User: My target is a transglycosylase SLT domain-containing protein from Acetobacteraceae.

Target sequence: MAVAYASCMIFVASLYHLPPRVLPAILGVENGRNGMVRHNSNGTDDLGVMQVNTLWLGPIAQFTHATPQSVYRNLLTEPCYNISAAGAIMRLYLNESHGDLMRAVGNYHSHTIALNLAYQQRVLGAARLLFQNGGH

Starting nanobody: QVQLVESGGALVQPGGSLRLSCAASGRTFSDLYMRWYRQAPGKEREWVAYIFPRSDFALYEDSVKGRFTISRDDARNTVYLQMNSLKPEDTAVYYCAATLFVGGRYIDYWGQGTQVTVSS

Modelled complex:
């Protein structure tokens, strides 16, 4: 998989002190695109490039002093805004897990242990593919 | 803790209107994502509408868009579902739900439901 949005990914990783391969590997698993909405059975949606869940609209709106409506639109239509939100979420999970990167990566998908572990393997697989092939 | 009590379910004719209410107890109501679900006999529970905390921003399931409106009154700790142009397929038990979302984790709260019947 190619490293789409490389400038934005590098900036966001630096901003949130993330290993530089994390967000590209997650993108490889999520396979999101600008404008993409994936509906979940619980009434939430996953939005855009990094498939950010709409439960995050409230916290993001509060942090950025914006409305949930504008956050929804920006997550859906602004790739770097979406990637920045995913980076912030990953920093939160990395802090929550006390630096356990793979636990934090699994938490991007689910705090349910089995789902977390399965997601970790998918992200590791995407990272191997991306960096084994020199996929910049 | 959050407790949810639905009211307003009734028998109505096709094309009619009905307003459901969900009263919430708890000091965190304005922080809650409020939702309506419904379950028709023999079917899985399905999402209907979703309103964001501290906001009038709402999302709807496709089959109810333009007919149903979710709203919240944070001063009264109440969420509403205004249902217009009702159809027989809207017949279901309607459940109020709330989600508290903090730090990527969530806790769901459910009401016990109120019956809506749309029949001639």

How does the nanobody sit?

Expert: Its Arg35, Tyr37, Trp47 and Tyr50 meet the target's His39 to Thr44 stretch. Binder Tyr33, Phe52, Phe57, Leu59 and Phe101 cover a helical surface including target Leu55, Trp56, Leu57, Pro68 and Tyr72, while binder Arg105 forms a salt bridge with target Glu96. Numbering is sequential along each chain, with no antibody scheme. All structures and binding effects here are computed estimates, untested by experiment.

User: Does changing Tyr33 to Phe and Tyr50 to Asn reduce the binder's affinity?

Expert: No, it raises predicted affinity. Position 33 gives up hydrogen bonds to the backbone of target Leu55 and Gly58, but its ring still rests against Leu55 and now meets Thr44. Position 50 trades packing against target Gly43 and Thr44 for a hydrogen bond to Gly43's backbone, which may suit a small amide. Either substitution could be responsible, and this candidate becomes the parent sequence.

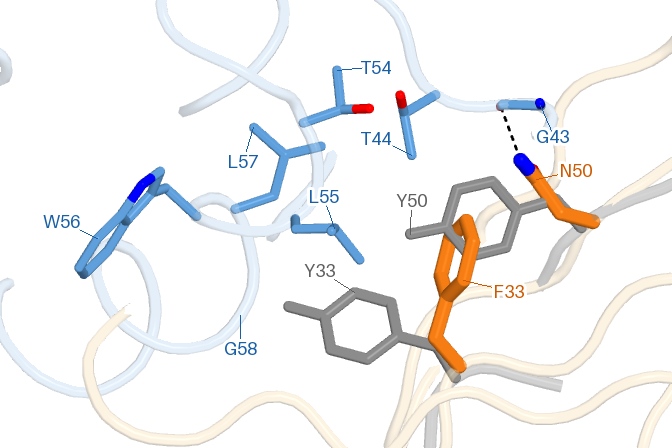
Tyr33 to Phe and Tyr50 to Asn, old side chains gray and new orange, with target residues including Gly43, Thr44 and Leu55 in blue. These views use one predicted model apiece and draw its polar contacts as dashes; some don't hold up in repeat predictions, and the text doesn't count them.

User: Would ordering Arg35 to Asn with Phe52 to Tyr give me a better binder?

Expert: Yes, a better binder is predicted. Tyr52 keeps the ring's contacts with target Thr54 and Leu57, and its hydroxyl allows a hydrogen bond to Thr54. Asn35 loses arginine's bond to the backbone of target Asn42, while binder Tyr37 gains bonds to the backbone of target Ser41 and Gly43, and binder Phe33 reaches that glycine too. Perhaps the shorter side chain lets this stretch settle closer. Both substitutions join the parent sequence.

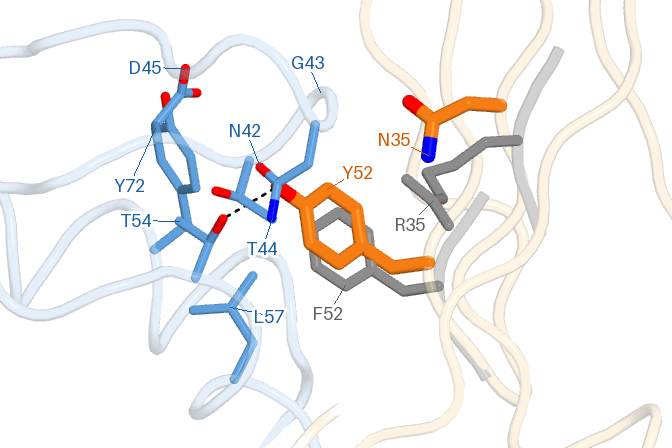
Arg35 to Asn and Phe52 to Tyr beside target Asn42, Thr54 and Leu57.

User: Does Asn50 to Tyr with Phe57 to Tyr make it stickier?

Expert: No, it is predicted to be far less sticky, with no reliable binding pose. The parent's Asn50 bonds to target Gly43, and its Phe57 lies against target Leu57, Pro68, Gln69 and Tyr72. Restored bulk at 50 or an added hydroxyl at 57 may fit poorly.

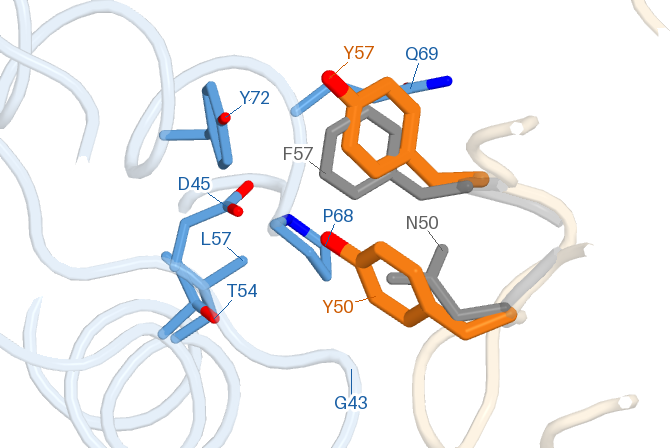
Asn50 to Tyr and Phe57 to Tyr on the parent's pose, near target Gly43 and Pro68.

User: I only have budget for improvements. Does Phe57 to Ile with Gly103 to Arg qualify?

Expert: It doesn't; predicted binding drops sharply, and the new contacts are uncertain. Isoleucine replaces the flat ring against target Pro68 and Tyr72, while arginine adds bulk and charge where glycine only grazes target Trp56, Tyr93, Glu96 and His111.

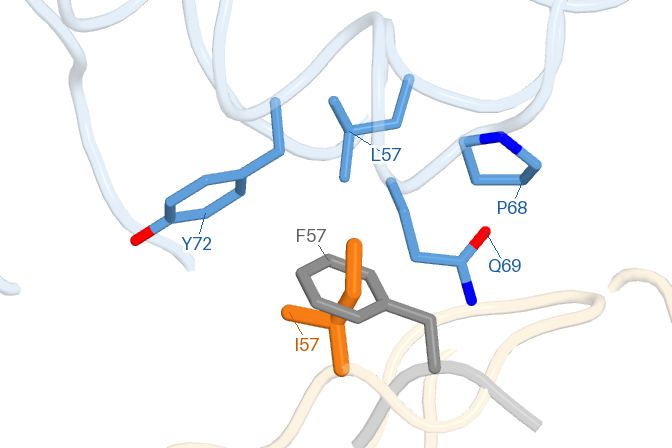
Phe57 to Ile beside target Leu57, Pro68 and Tyr72.

User: Does Phe101 to Tyr with Gly104 to Met reduce affinity?

Expert: Yes, predicted affinity falls greatly, and no dependable pose emerges. In the parent, Phe101 covers target Leu55 and Trp56, and binder Gly104 hydrogen-bonds through its backbone to target His111. A hydroxyl may suit that greasy patch poorly, or methionine may distort the CDR3 loop.

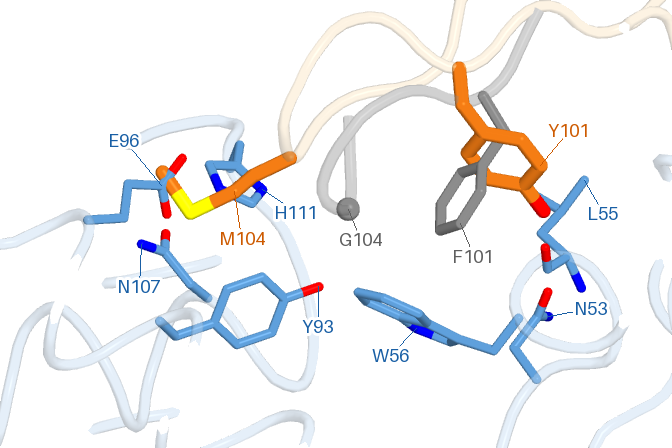
Phe101 to Tyr and Gly104 to Met on the parent's pose, near target Trp56 and His111.

User: Would Ser55 to Met with Arg105 to Trp be a better binder to order?

Expert: No, a much worse one is predicted. Ser55 only brushes target Pro68, whereas methionine contacts target Leu57, Gly58 and Pro68. Trp105 keeps arginine's packing against target His111 and adds hydrogen bonds to it and Glu96. Binder Phe33 and Thr99 lose contact with target Gly43 and Leu55 respectively, but the contacts don't explain so large a drop.

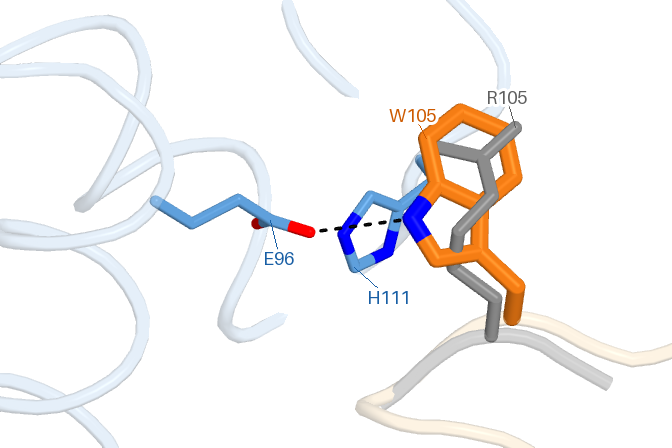
Arg105 to Trp beside target Glu96 and His111.

User: Does Gly104 to Gln with Arg105 to Tyr make the binder stickier?

Expert: No, far less sticky in the prediction, which cannot place it reliably. Both parent residues touch target His111. Glycine allows backbone angles that other residues resist, so replacing it may disturb that contact.

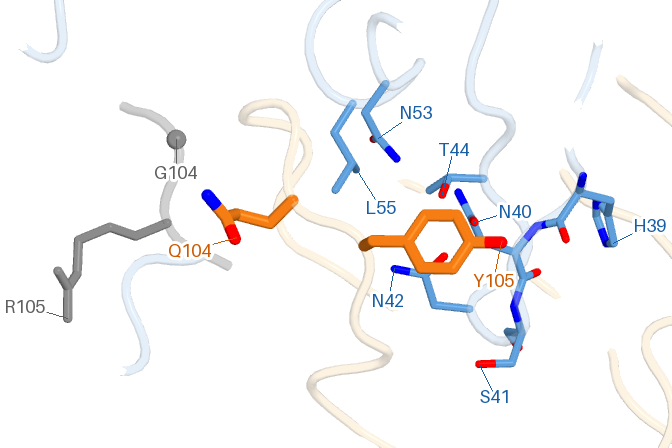
Gly104 to Gln and Arg105 to Tyr on the parent's pose, with target Asn42 and Leu55.

User: Does Asn50 to Ser with Phe101 to Ile qualify for my budget?

Expert: It doesn't; expected binding falls steeply, leaving the pose unresolved. Serine may be too short for asparagine's bond to target Gly43, and isoleucine may cover target Leu55 and Trp56 less well than a ring.

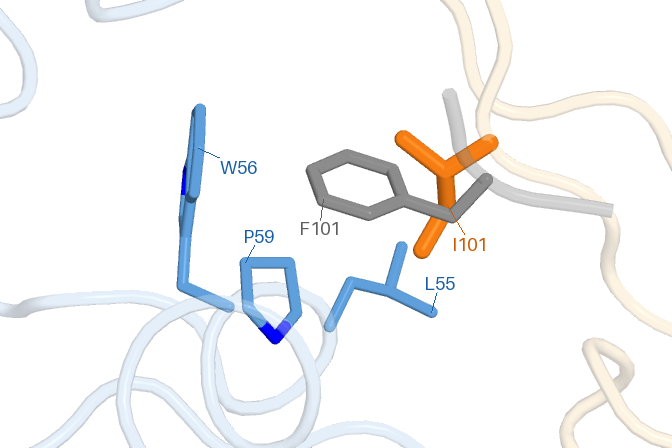
Phe101 to Ile on the parent's pose, near target Leu55 and Trp56.

User: Does Phe57 to Leu with Leu59 to Trp reduce affinity?

Expert: Yes, it greatly reduces modelled affinity. Leucine at 57 still touches target Pro68 and Gln69 but loses target Leu57 and Tyr72, suggesting that it cannot span the patch as phenylalanine does. Binder Trp59 meets target Tyr72 as its predecessor does, gaining no partner for its size.

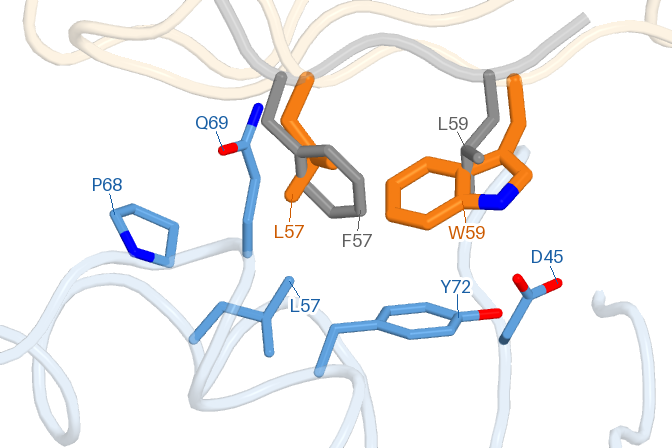
Phe57 to Leu and Leu59 to Trp beside target Pro68, Gln69 and Tyr72.

User: Would ordering Tyr52 to Phe with Phe57 to Pro improve on what I have?

Expert: No, expect a far worse binder, without a trustworthy pose. Position 52 loses the hydroxyl available to target Thr54. Proline removes the aromatic ring against target Pro68 and Tyr72 and may also bend CDR2.

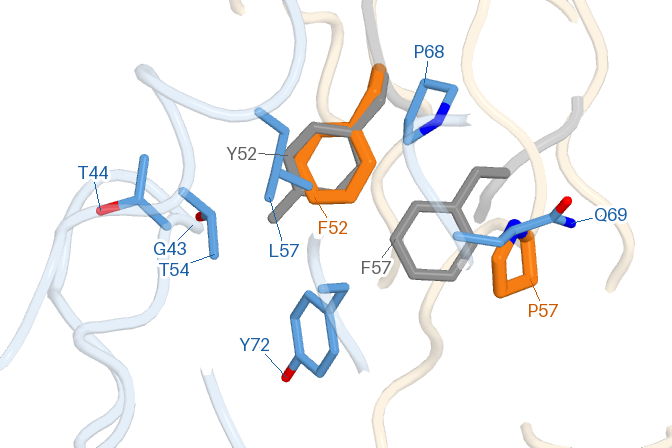
Tyr52 to Phe and Phe57 to Pro on the parent's pose, near target Thr54 and Pro68.

User: Does Phe33 to Ile with Gly103 to Tyr make it stickier?

Expert: No, it is predicted to be about equally sticky. Tyr103 rests against target Trp56 and Pro59, where glycine offers little, but Ile33 largely loses the ring's contacts with target Gly43, Thr44 and Leu55. Among other shifts, binder Tyr37 loses its bonds to target Ser41 and Gly43. Gains and losses may cancel, and the parent sequence stays.

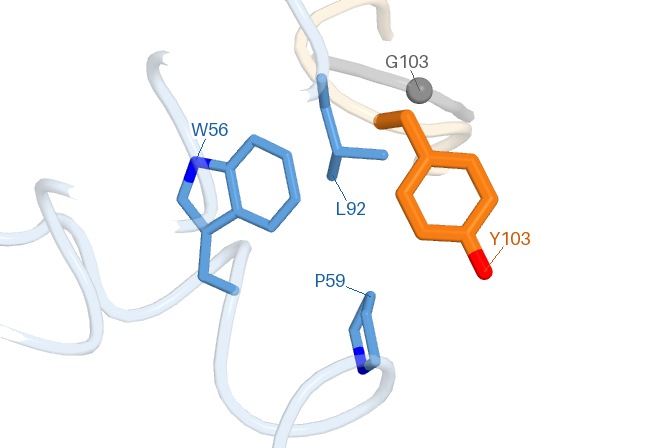
Gly103 to Tyr beside target Trp56 and Pro59.

User: Is Asn35 to Leu with Gly104 to Tyr worth my budget?

Expert: It isn't; computed binding goes far down, with no convincing pose. Leucine puts a nonpolar group where asparagine skims target Asn42 and Gly43, and tyrosine may disrupt the backbone bond from position 104 to target His111.

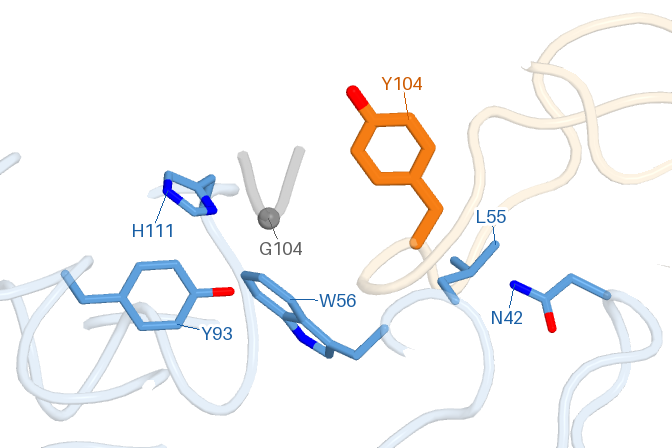
Gly104 to Tyr on the parent's pose, near target Tyr93 and His111.

User: Does Tyr52 to Glu with Gly104 to Ala lower affinity?

Expert: Yes, predicted affinity is far lower, and the placement is uncertain. Glutamate puts charge where a ring lies against target Thr54 and Leu57. Even alanine might upset the loop at target His111, though the effects cannot be separated.

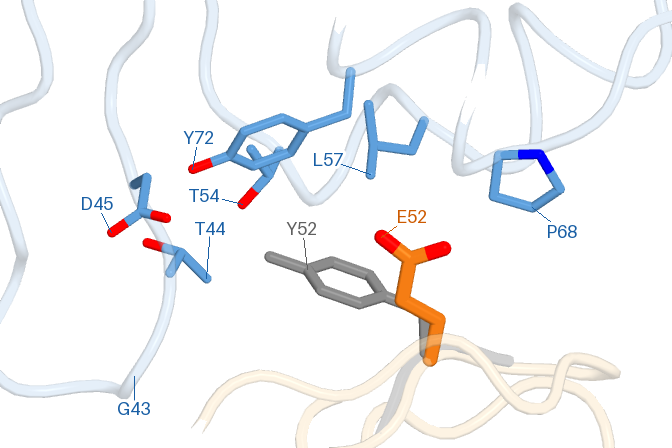
Tyr52 to Glu on the parent's pose, near target Asp45, Thr54 and Leu57.

User: Would ordering Leu59 to Trp with Arg105 to Ser get me a better binder?

Expert: No, a much worse one is expected, with no clear pose. Tryptophan may crowd leucine's place against target Tyr72, while serine probably lacks arginine's reach to target His111.

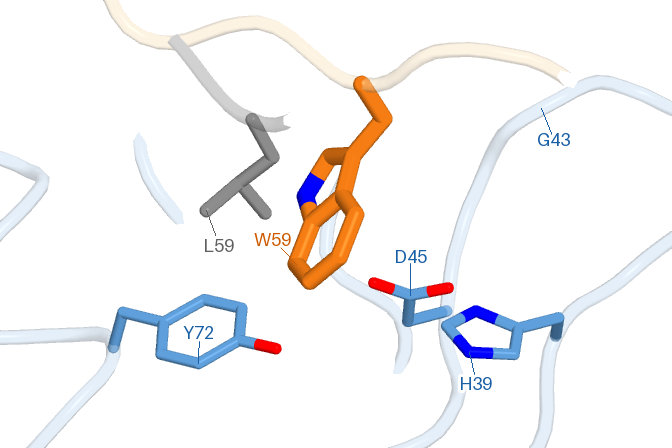
Leu59 to Trp beside target His39 and Tyr72.

User: Is the binder stickier with Tyr52 to Arg and Gly104 to Ser?

Expert: No, it is modelled as far less sticky and lacks a reliable pose. Flexible, charged arginine may be a poor substitute for the ring against target Thr54 and Leu57, and serine may alter the backbone that bonds to target His111.

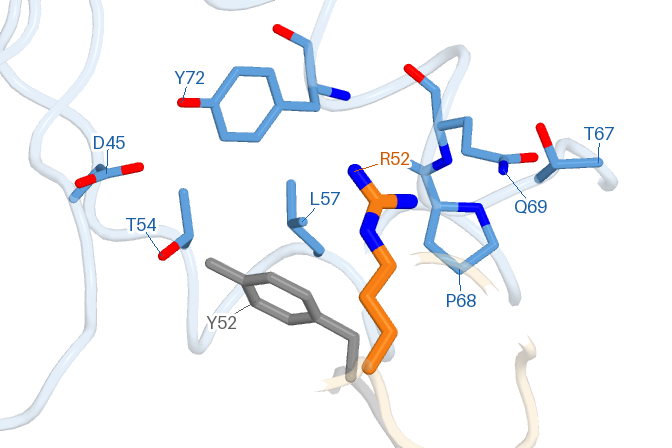
Tyr52 to Arg on the parent's pose, near target Thr54 and Leu57.

User: Does Asn35 to Tyr with Phe101 to Ala earn a place in my budget?

Expert: It doesn't; predicted binding falls heavily, and the geometry is unresolved. Alanine removes the ring covering target Leu55 and Trp56, while tyrosine may overfill asparagine's space near target Asn42 and Gly43.

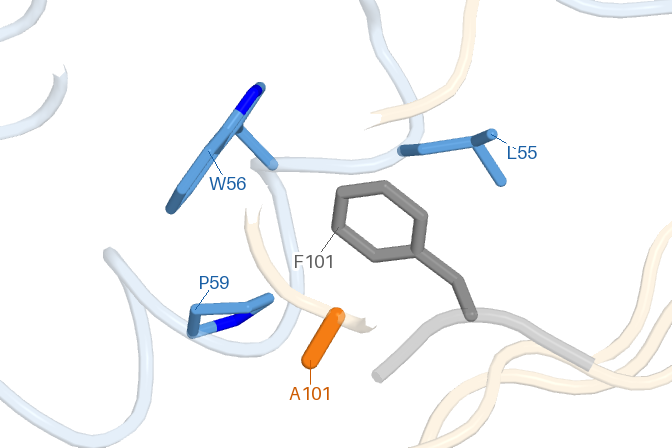
Phe101 to Ala beside target Leu55, Trp56 and Pro59.

User: Does Tyr52 to Ile with Phe101 to Leu reduce affinity?

Expert: Yes, by a large predicted margin, with no dependable pose. Isoleucine's side chain cannot make tyrosine's hydrogen bond to target Thr54, and leucine lacks phenylalanine's flat face for target Leu55 and Trp56. Hydrophobicity alone seems insufficient for this pair.

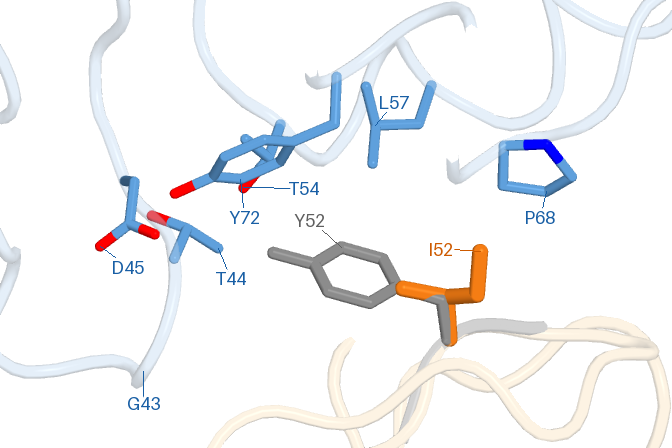
Tyr52 to Ile on the parent's pose, near target Thr54 and Leu57.

User: Would ordering Ser55 to Asn with Phe101 to Tyr give me a better binder?

Expert: No, a far worse one is predicted, its placement unclear. Binder Ser55 hardly meets target Pro68, so suspicion falls on the new hydroxyl near target Leu55 and Trp56, although no candidate tests it alone.

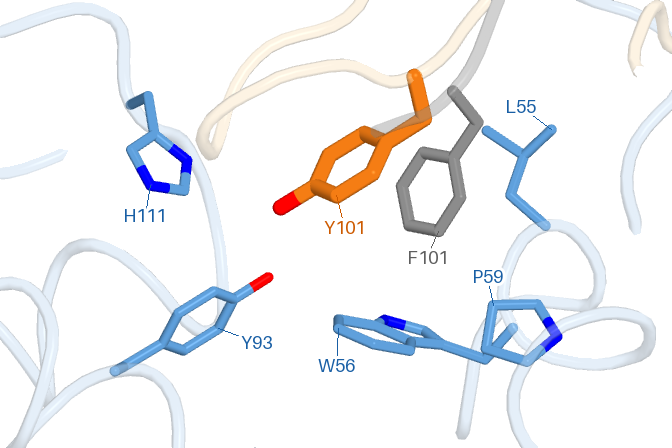
Phe101 to Tyr on the parent's pose, near target Leu55 and Trp56.

User: Which design comes out best, and what does this target want?

Expert: The best carries Tyr33 to Phe, Arg35 to Asn, Tyr50 to Asn and Phe52 to Tyr. It is predicted to bind far better than the start, with a confidently modelled interface.

Final sequence: QVQLVESGGALVQPGGSLRLSCAASGRTFSDLFMNWYRQAPGKEREWVANIYPRSDFALYEDSVKGRFTISRDDARNTVYLQMNSLKPEDTAVYYCAATLFVGGRYIDYWGQGTQVTVSS

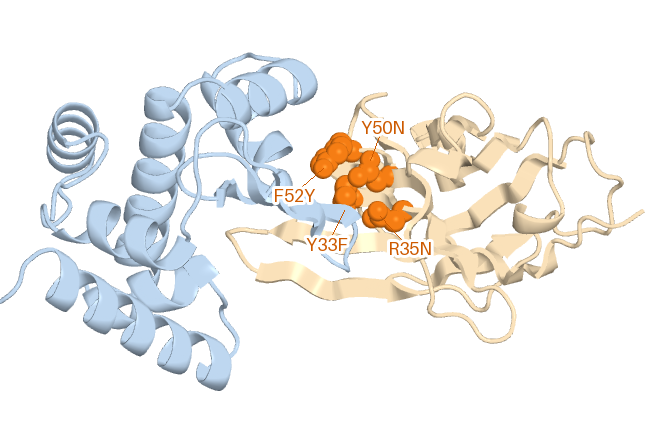
The final complex, target pale blue and binder pale orange, with side chains that differ from the start as orange spheres.

The predictions favor hydrogen bonds to the target's backbone around Ser41 and Gly43, supplied by binder Tyr37 and Asn50, with Trp47 packing alongside and a compact Asn35 nearby. On the helical surface they favor aromatic rings: binder Phe33 and Phe101 around target Leu55, binder Tyr52 bonding to target Thr54, and binder Phe57 spanning target Leu57, Pro68, Gln69 and Tyr72. Binder Leu59, Thr99 and Tyr106 complete that packing, while Gly104 and Arg105 hold target His111.

They disfavor candidates that replace the binder's Tyr52, Phe57 or Phe101, even with similar residues, add a side chain at 104, exchange Arg105 or put tryptophan at 59. Because the substitutions come in pairs, each preference for a single position remains an inference.